Scientist: The surface this binder covers is a patch of strands, a short acidic helix and nearby loops on pyrroloquinoline quinone biosynthesis protein PqqD, from Cyanobacteriota.

The target sequence is: MNLSEKFKINVPKVVHEMIDGEVVIVNLDGGDYYSLVTVGADIWEKLARGLSRGEILAEMVSCYDSSSEIIEPAVNNLIADLQRENLISIDASDGENQTHTTNDNSPNKATEKLKFEPPKLNKYTDMEELLALDPIHDVEPEVGWPSAKV

The starting design, a helical minibinder of 75 residues, is: SEKNKQLVIYYYIKRLIKFDGKYDKAEKYIFELLKYYPEYEKIVKEYLEKSKNDEEKYKKALMEVANFIYKLIRQ

Predicted complex (target, then binder):
Amino acid sequence: MNLSEKFKINVPKVVHEMIDGEVVIVNLDGGDYYSLVTVGADIWEKLARGLSRGEILAEMVSCYDSSSEIIEPAVNNLIADLQRENLISIDASDGENQTHTTNDNSPNKATEKLKFEPPKLNKYTDMEELLALDPIHDVEPEVGWPSAKV
Amino acid sequence: SEKNKQLVIYYYIKRLIKFDGKYDKAEKYIFELLKYYPEYEKIVKEYLEKSKNDEEKYKKALMEVANFIYKLIRQ
């Protein structure tokens, strides 16, 4: 694994937001919906900040209560899943100056570490109904709004 | 972009309705979306309030509102 690799989110076709403690990701090309929670959301945010693979691994080992032998494969597996789904790509642009300006790669070690659970990229493949819906047939032009005519 | 943020919230609403059955939360996020289309806030509120007496009617109303907002986003 190349520890100097940086990643970019495949914008504008991949859209994402943090909603209710969850990272929601949509690939507009295929209409696939994904989510990441807890550990996975943390990794996603580090990727979005432009951290290298090595920087992500170091931060995860520092912040979580598992060994590097457990954390590192799990992080690398999530990154591979994100690449396989075409949500991220290797960022060939050289941004190492941006990520090396801070020397606080060692968070406060006196605090409690977070519980580590292997991250999972949740994929929802039955979302095509949401993308293929024709909302116009549910709204009459002269009403301008769905009517519950009962 | 703001439209992309609206699309992500829309998909979250549809998940809450279709998969999670969390209708009150779906309504919350419907009104978060309606901040972008404030001319519809009052009519949607009145529409959804009339549907709350029956869970199946409420679910259908939420889906209809979500589909309507989706059309607004894609316009």

Colleague: Every structure and outcome here is computed rather than measured. Each step is compared with the parent, meaning the best design so far.

Scientist: Binder K71, on helix 4, has no steady contact with the target. What does K71A predict for engagement?

Colleague: Probably no change, so the parent stays. A71 only grazes target H137, and binder L7 picks up target L28. The lysine seems to contribute little here.

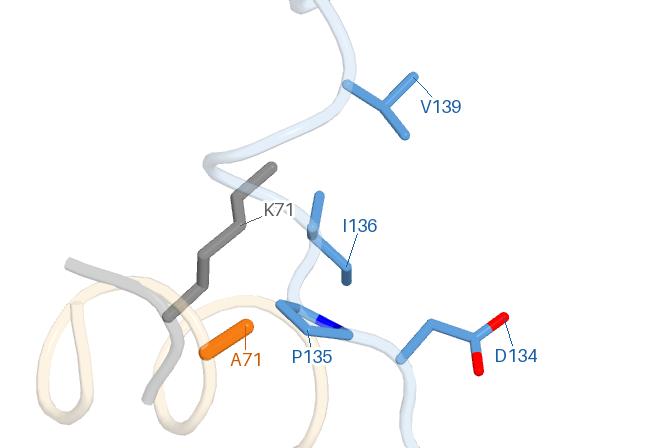
K71A near target D134, P135, I136 and V139, with the old side chain gray, the new one orange and target residues blue. Each close-up shows one of several predicted models, with close polar atoms joined by dashes; only those that persist from model to model count as bonds in the text.

Scientist: Binder V8, on helix 1, rests against target strand residues V15, H16, E17 and V24. Should we expect V8K to improve things?

Colleague: No, expect a large decline, with no reliable placement of the binder. A long, charged side chain probably fits poorly where a compact valine sits.

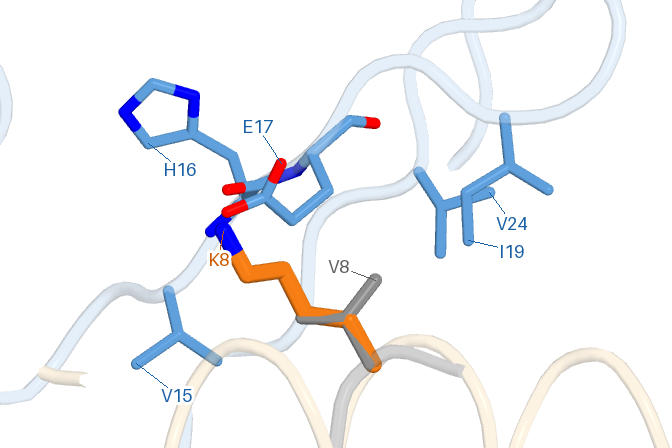
V8K overlaid on the parent's pose, beside target V15, H16, E17 and V24.

Scientist: On the same helix, Y11 lies against target V26 and Y33. Would Y11R be a gain or a loss?

Colleague: A large predicted loss, leaving the pose uncertain. Arginine presumably cannot replace an aromatic ring on this hydrophobic patch.

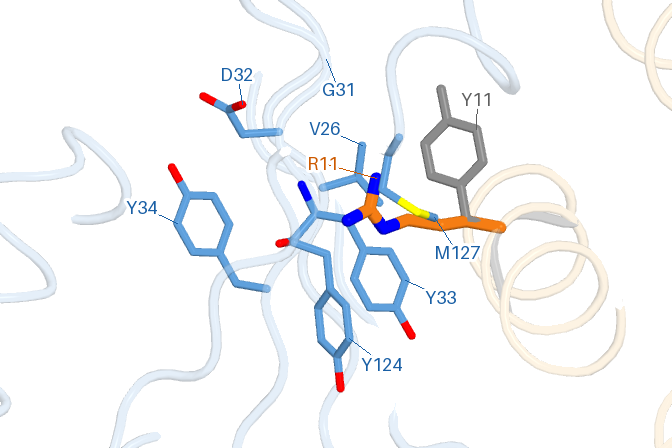
Y11R overlaid on the parent's pose, near target V26, G31 and Y33.

Scientist: Predict the consequence of V8H+Y70K, changing the valine on the target's strands and a helix 4 tyrosine without steady target contact.

Colleague: Probably weaker engagement, with no dependable pose. Histidine may be too large and polar for the valine's site, though Y70K could contribute.

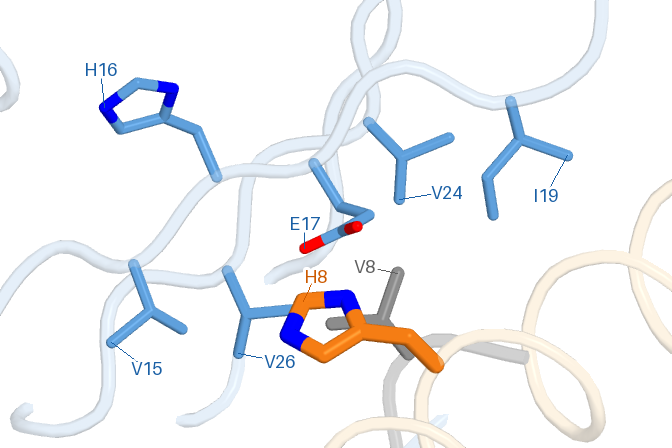
V8H among target V15, H16, E17 and V24.

Scientist: Binder Y12 touches target I19 and hydrogen-bonds to D20, while binder N67 brushes target L133. Should Y12E+N67W help?

Colleague: No, expect a steep decline and an unresolved pose. Glutamate loses the ring and may repel target D20, but the tryptophan's effect cannot be separated out.

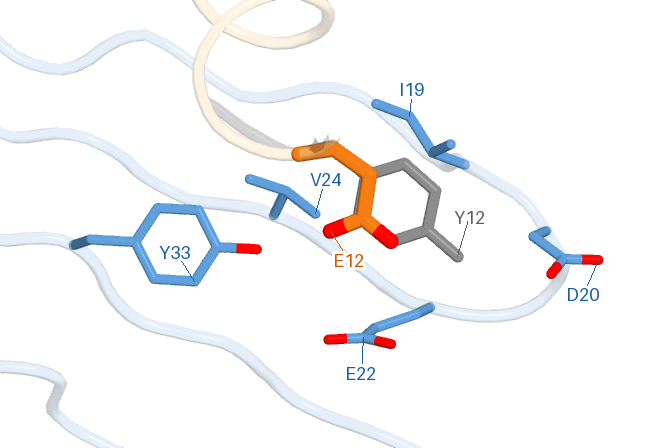
Y12E overlaid on the parent's pose, near target I19, D20 and E22.

Scientist: Binder Y29, on helix 2, shares target I19 with Y12. Is Y12E+Y29H a gain or a loss?

Colleague: A large predicted loss, again without a trustworthy pose. Stripping tyrosines from around I19 is a plausible cause. Both pairs cast suspicion on Y12E, though neither isolates it.

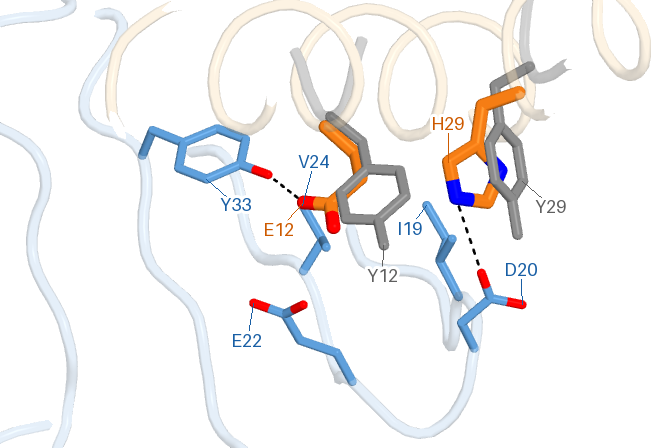
Y12E+Y29H beside target I19, D20 and E22.

Scientist: Binder K14 meets target L130, N67 skims L133, and F68 lies on V139 and W145. What is the forecast for K14Y+N67V+F68V?

Colleague: Probably much weaker engagement, with no clear docking position. Shrinking F68 may remove useful aromatic packing, although any of the three could be responsible.

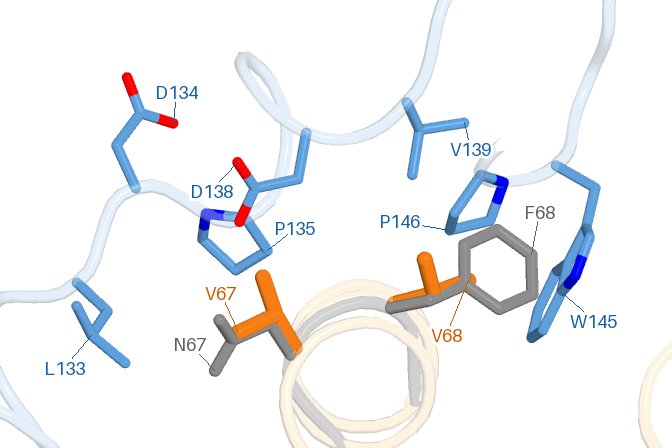
N67V+F68V overlaid on the parent's pose, near target L133, V139 and W145.

Scientist: Binder V65, on helix 4, also touches target W145. If we introduce V65Y, should the binder improve?

Colleague: Yes, a large improvement is expected, and this becomes the parent. Y65 still meets W145, the pose shifts, and binder L7 gains target L28. A broad ring probably covers the loop's tryptophan better than valine does.

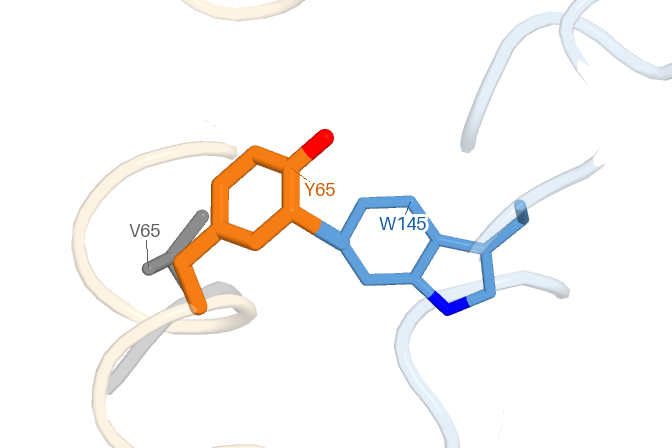
V65Y beside target W145, with the old binder overlaid on the new pose.

Scientist: Binder R15 forms a salt bridge with target E22, hydrogen-bonds to Y33 and touches Y124. Binder Y29 now contacts target I19 and hydrogen-bonds to D20. Gain or loss for R15N+Y29N?

Colleague: A large predicted loss. In a shifted pose, N15 touches target Y33 and M127, N29 scarcely reaches I19 and D20, and binder K25 loses its salt bridge to D20. Short, neutral asparagines seem unable to sustain this network.

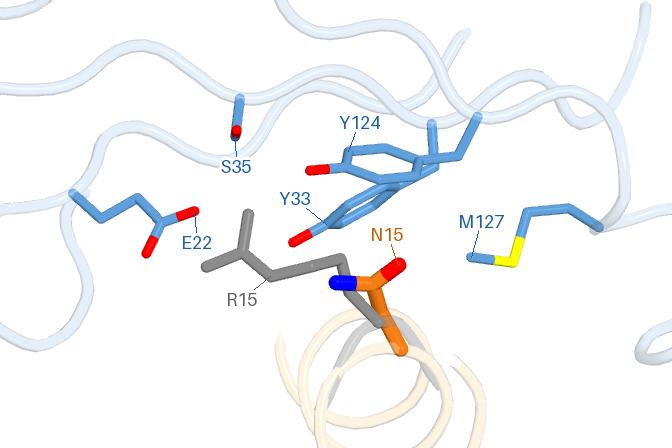
R15N near target E22, Y33, Y124 and M127.

Scientist: Binder I43, on helix 3, only grazes target V143, G144 and P146. Predict the consequence of I43Y.

Colleague: Probably much weaker engagement, so the parent stays. Y43 settles against P146 and the pose moves, but these contacts do not explain the drop.

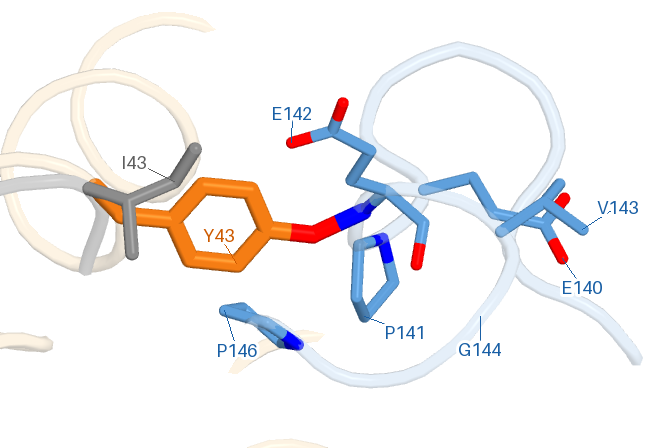
I43Y beside target V143, G144 and P146.

Scientist: Along helix 1, N4 touches target V15, K5 touches E17, and F19 meets Y124 and M127. Should we expect improvement from N4D+K5R+F19Y?

Colleague: Yes, improvement is expected, and all three carry forward. The pose shifts with those contacts intact, while R5 adds a salt bridge to target E17 and Y19 a hydrogen bond to D126. Both additions plausibly suit this acidic surface, but no single substitution can take the credit.

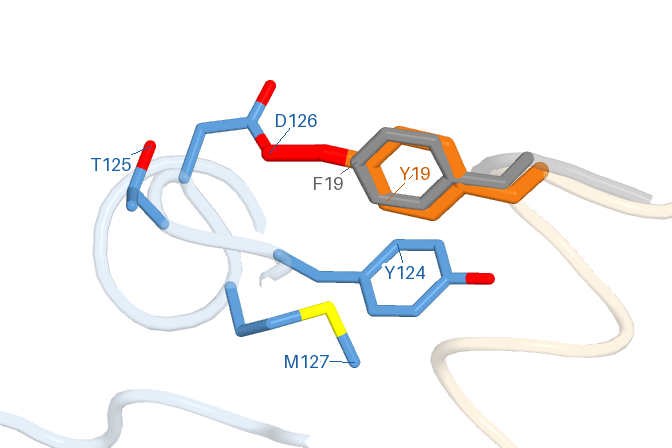
F19Y near target Y124, T125, D126 and M127.

Scientist: Binder K18 forms a salt bridge with target D126, hydrogen-bonds to its backbone and touches L130. Would K18N be a gain or a loss?

Colleague: A predicted loss. N18 keeps only L130, which binder K14 now touches too. Asparagine probably lacks the reach and charge to hold D126.

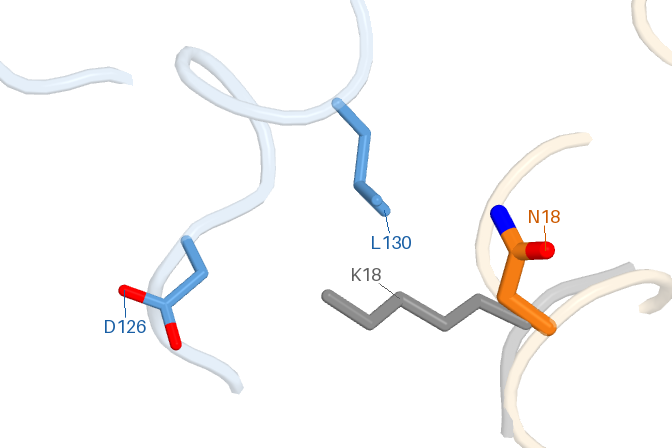
K18N beside target D126 and L130.

Scientist: Binder V8 still nestles among target V15, H16, E17 and V24. What would V8F do to engagement?

Colleague: Probably weaken it greatly, and no credible pose emerges. Since phenylalanine is hydrophobic, this suggests a size limit, which also fits the lysine and histidine results.

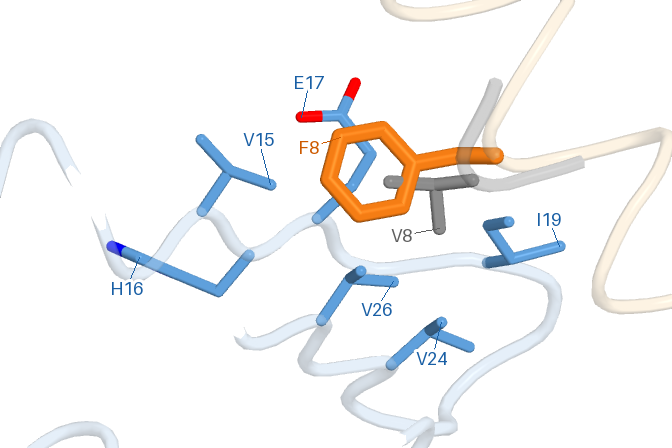
V8F among target V15, H16, E17 and V24.

Scientist: Binder I43 now brushes target W145, P146 and V150, while I69, on helix 4, has no steady target contact. Should I43Y+I69L improve the binder?

Colleague: Yes, expect improvement, making this the parent. Y43 rests on P146 and L69 still lacks a steady partner. As the pose shifts, binder K14 gains target Y33 and a salt bridge to D126. Binder Y11 and K14 lose contacts with target M127, and R15 loses its hydrogen bond to Y33.

I43Y alone fares badly in the earlier parent, so context seems to matter. L69 may adjust the helix packing, or the intervening helix 1 substitutions may make the difference.

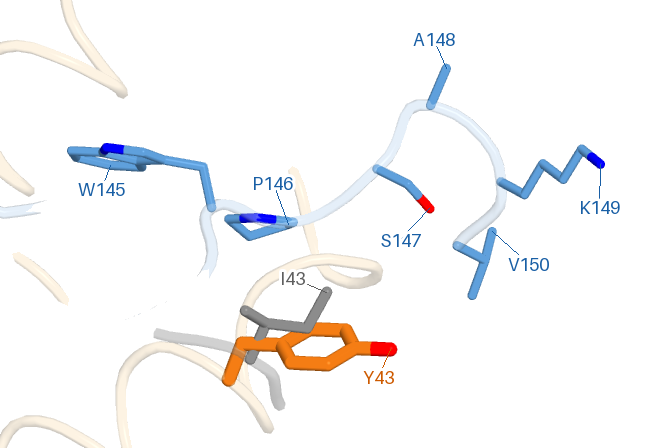
I43Y near target W145, P146 and V150.

Scientist: Binder K14 now lies against target Y33 and forms salt bridges with D126 and E129. Is K14F a gain or a loss?

Colleague: A large predicted loss. F14 touches target M127 and L130, binder Y10 and Y70 gain L131, and Y11 regains M127. However, both salt bridges go, along with binder K18's bridge to E129 and Y19's hydrogen bond to the T125 backbone. Extra hydrophobic contact apparently cannot replace that polar network.

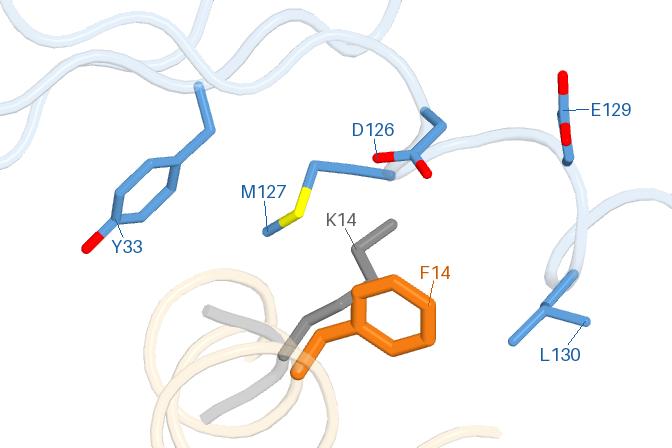
K14F near target Y33, D126, M127, E129 and L130.

Scientist: Predict the effect of K14Y, which puts a ring with a hydroxyl in place of that same bridging lysine.

Colleague: Probably much weaker engagement. Y14 touches target L130 and binder Y11 regains M127, but the same polar links disappear, and binder Y12 loses its packing against target D20. Both aromatic variants point to a need for positive charge here.

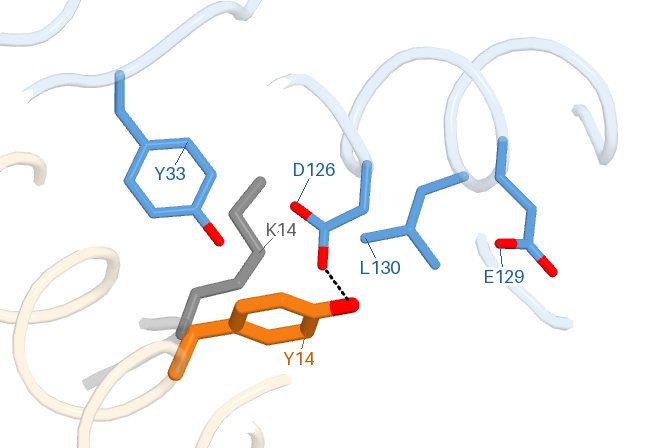
K14Y near target Y33, D126, E129 and L130.

Scientist: On helix 4, E64 touches target D138 and Y65 meets W145. Should we expect E64Q+Y65V to help?

Colleague: No, expect a decline. Q64 has no steady partner, while V65 retains W145. Binder K18 loses its bridge to target E129, and Y29 lets go of D20. This fits the earlier advantage of tyrosine over valine, although E64Q may contribute.

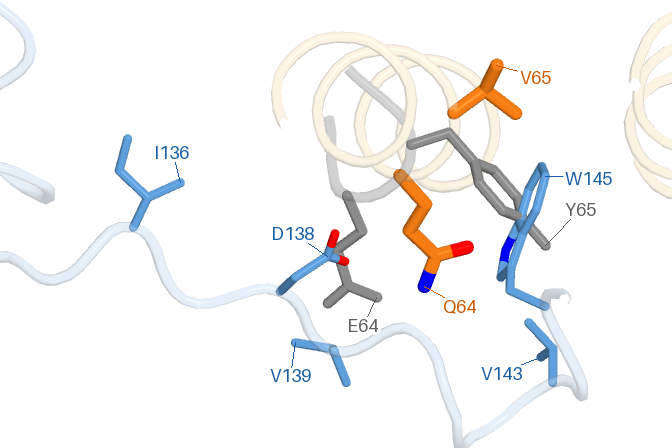
E64Q+Y65V near target D138, V139 and W145.

Scientist: Binder K25, on helix 2, forms a salt bridge with target D20, and F68 lies against W145 and P146. Would K25H+F68W be a gain or a loss?

Colleague: A predicted loss. H25 makes a hydrogen bond to D20 instead, and W68 keeps only P146. In the shifted pose, binder R15 regains its hydrogen bond to target Y33 and K60 bridges to D134, but K14 leaves Y33, and both K14 and K18 lose their bridges to E129. Poorer charge pairing or lost W145 packing could be responsible.

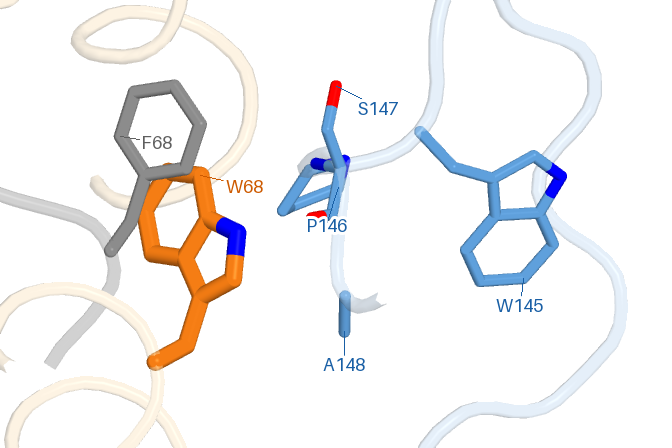
F68W beside target W145, P146, S147 and A148.

Scientist: Which design comes out best overall?

Colleague: The one carrying N4D+K5R+F19Y+I43Y+V65Y+I69L. It has a confidently modelled interface and is predicted to engage far better than the start.

Its sequence is: SEKDRQLVIYYYIKRLIKYDGKYDKAEKYIFELLKYYPEYEKYVKEYLEKSKNDEEKYKKALMEYANFLYKLIRQ

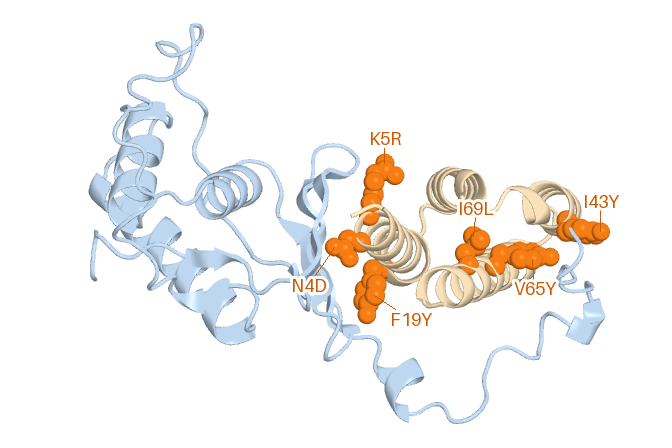
The whole final complex, with the target pale blue, the binder pale orange and the substituted side chains as orange spheres.

Scientist: So what does this target want from a binder?

Colleague: The predictions favor a helix 1 with compact valine at position 8 and tyrosines at 11 and 12 against the target's strands, supported by binder Y29. Around these, they favor long, positive side chains: binder K14 and K18 facing target D126 and E129, and probably R15 facing E22 and K25 facing D20. Binder Y19 adds hydrogen bonds nearby.

At the target's W145 and P146 loop, they favor aromatic rings, most clearly binder Y65 and probably F68, while Y43 depends on context. They argue against bulk or charge at position 8, arginine at 11, probably an acid at 12, and trading the salt bridges at 14 for hydrophobic contact.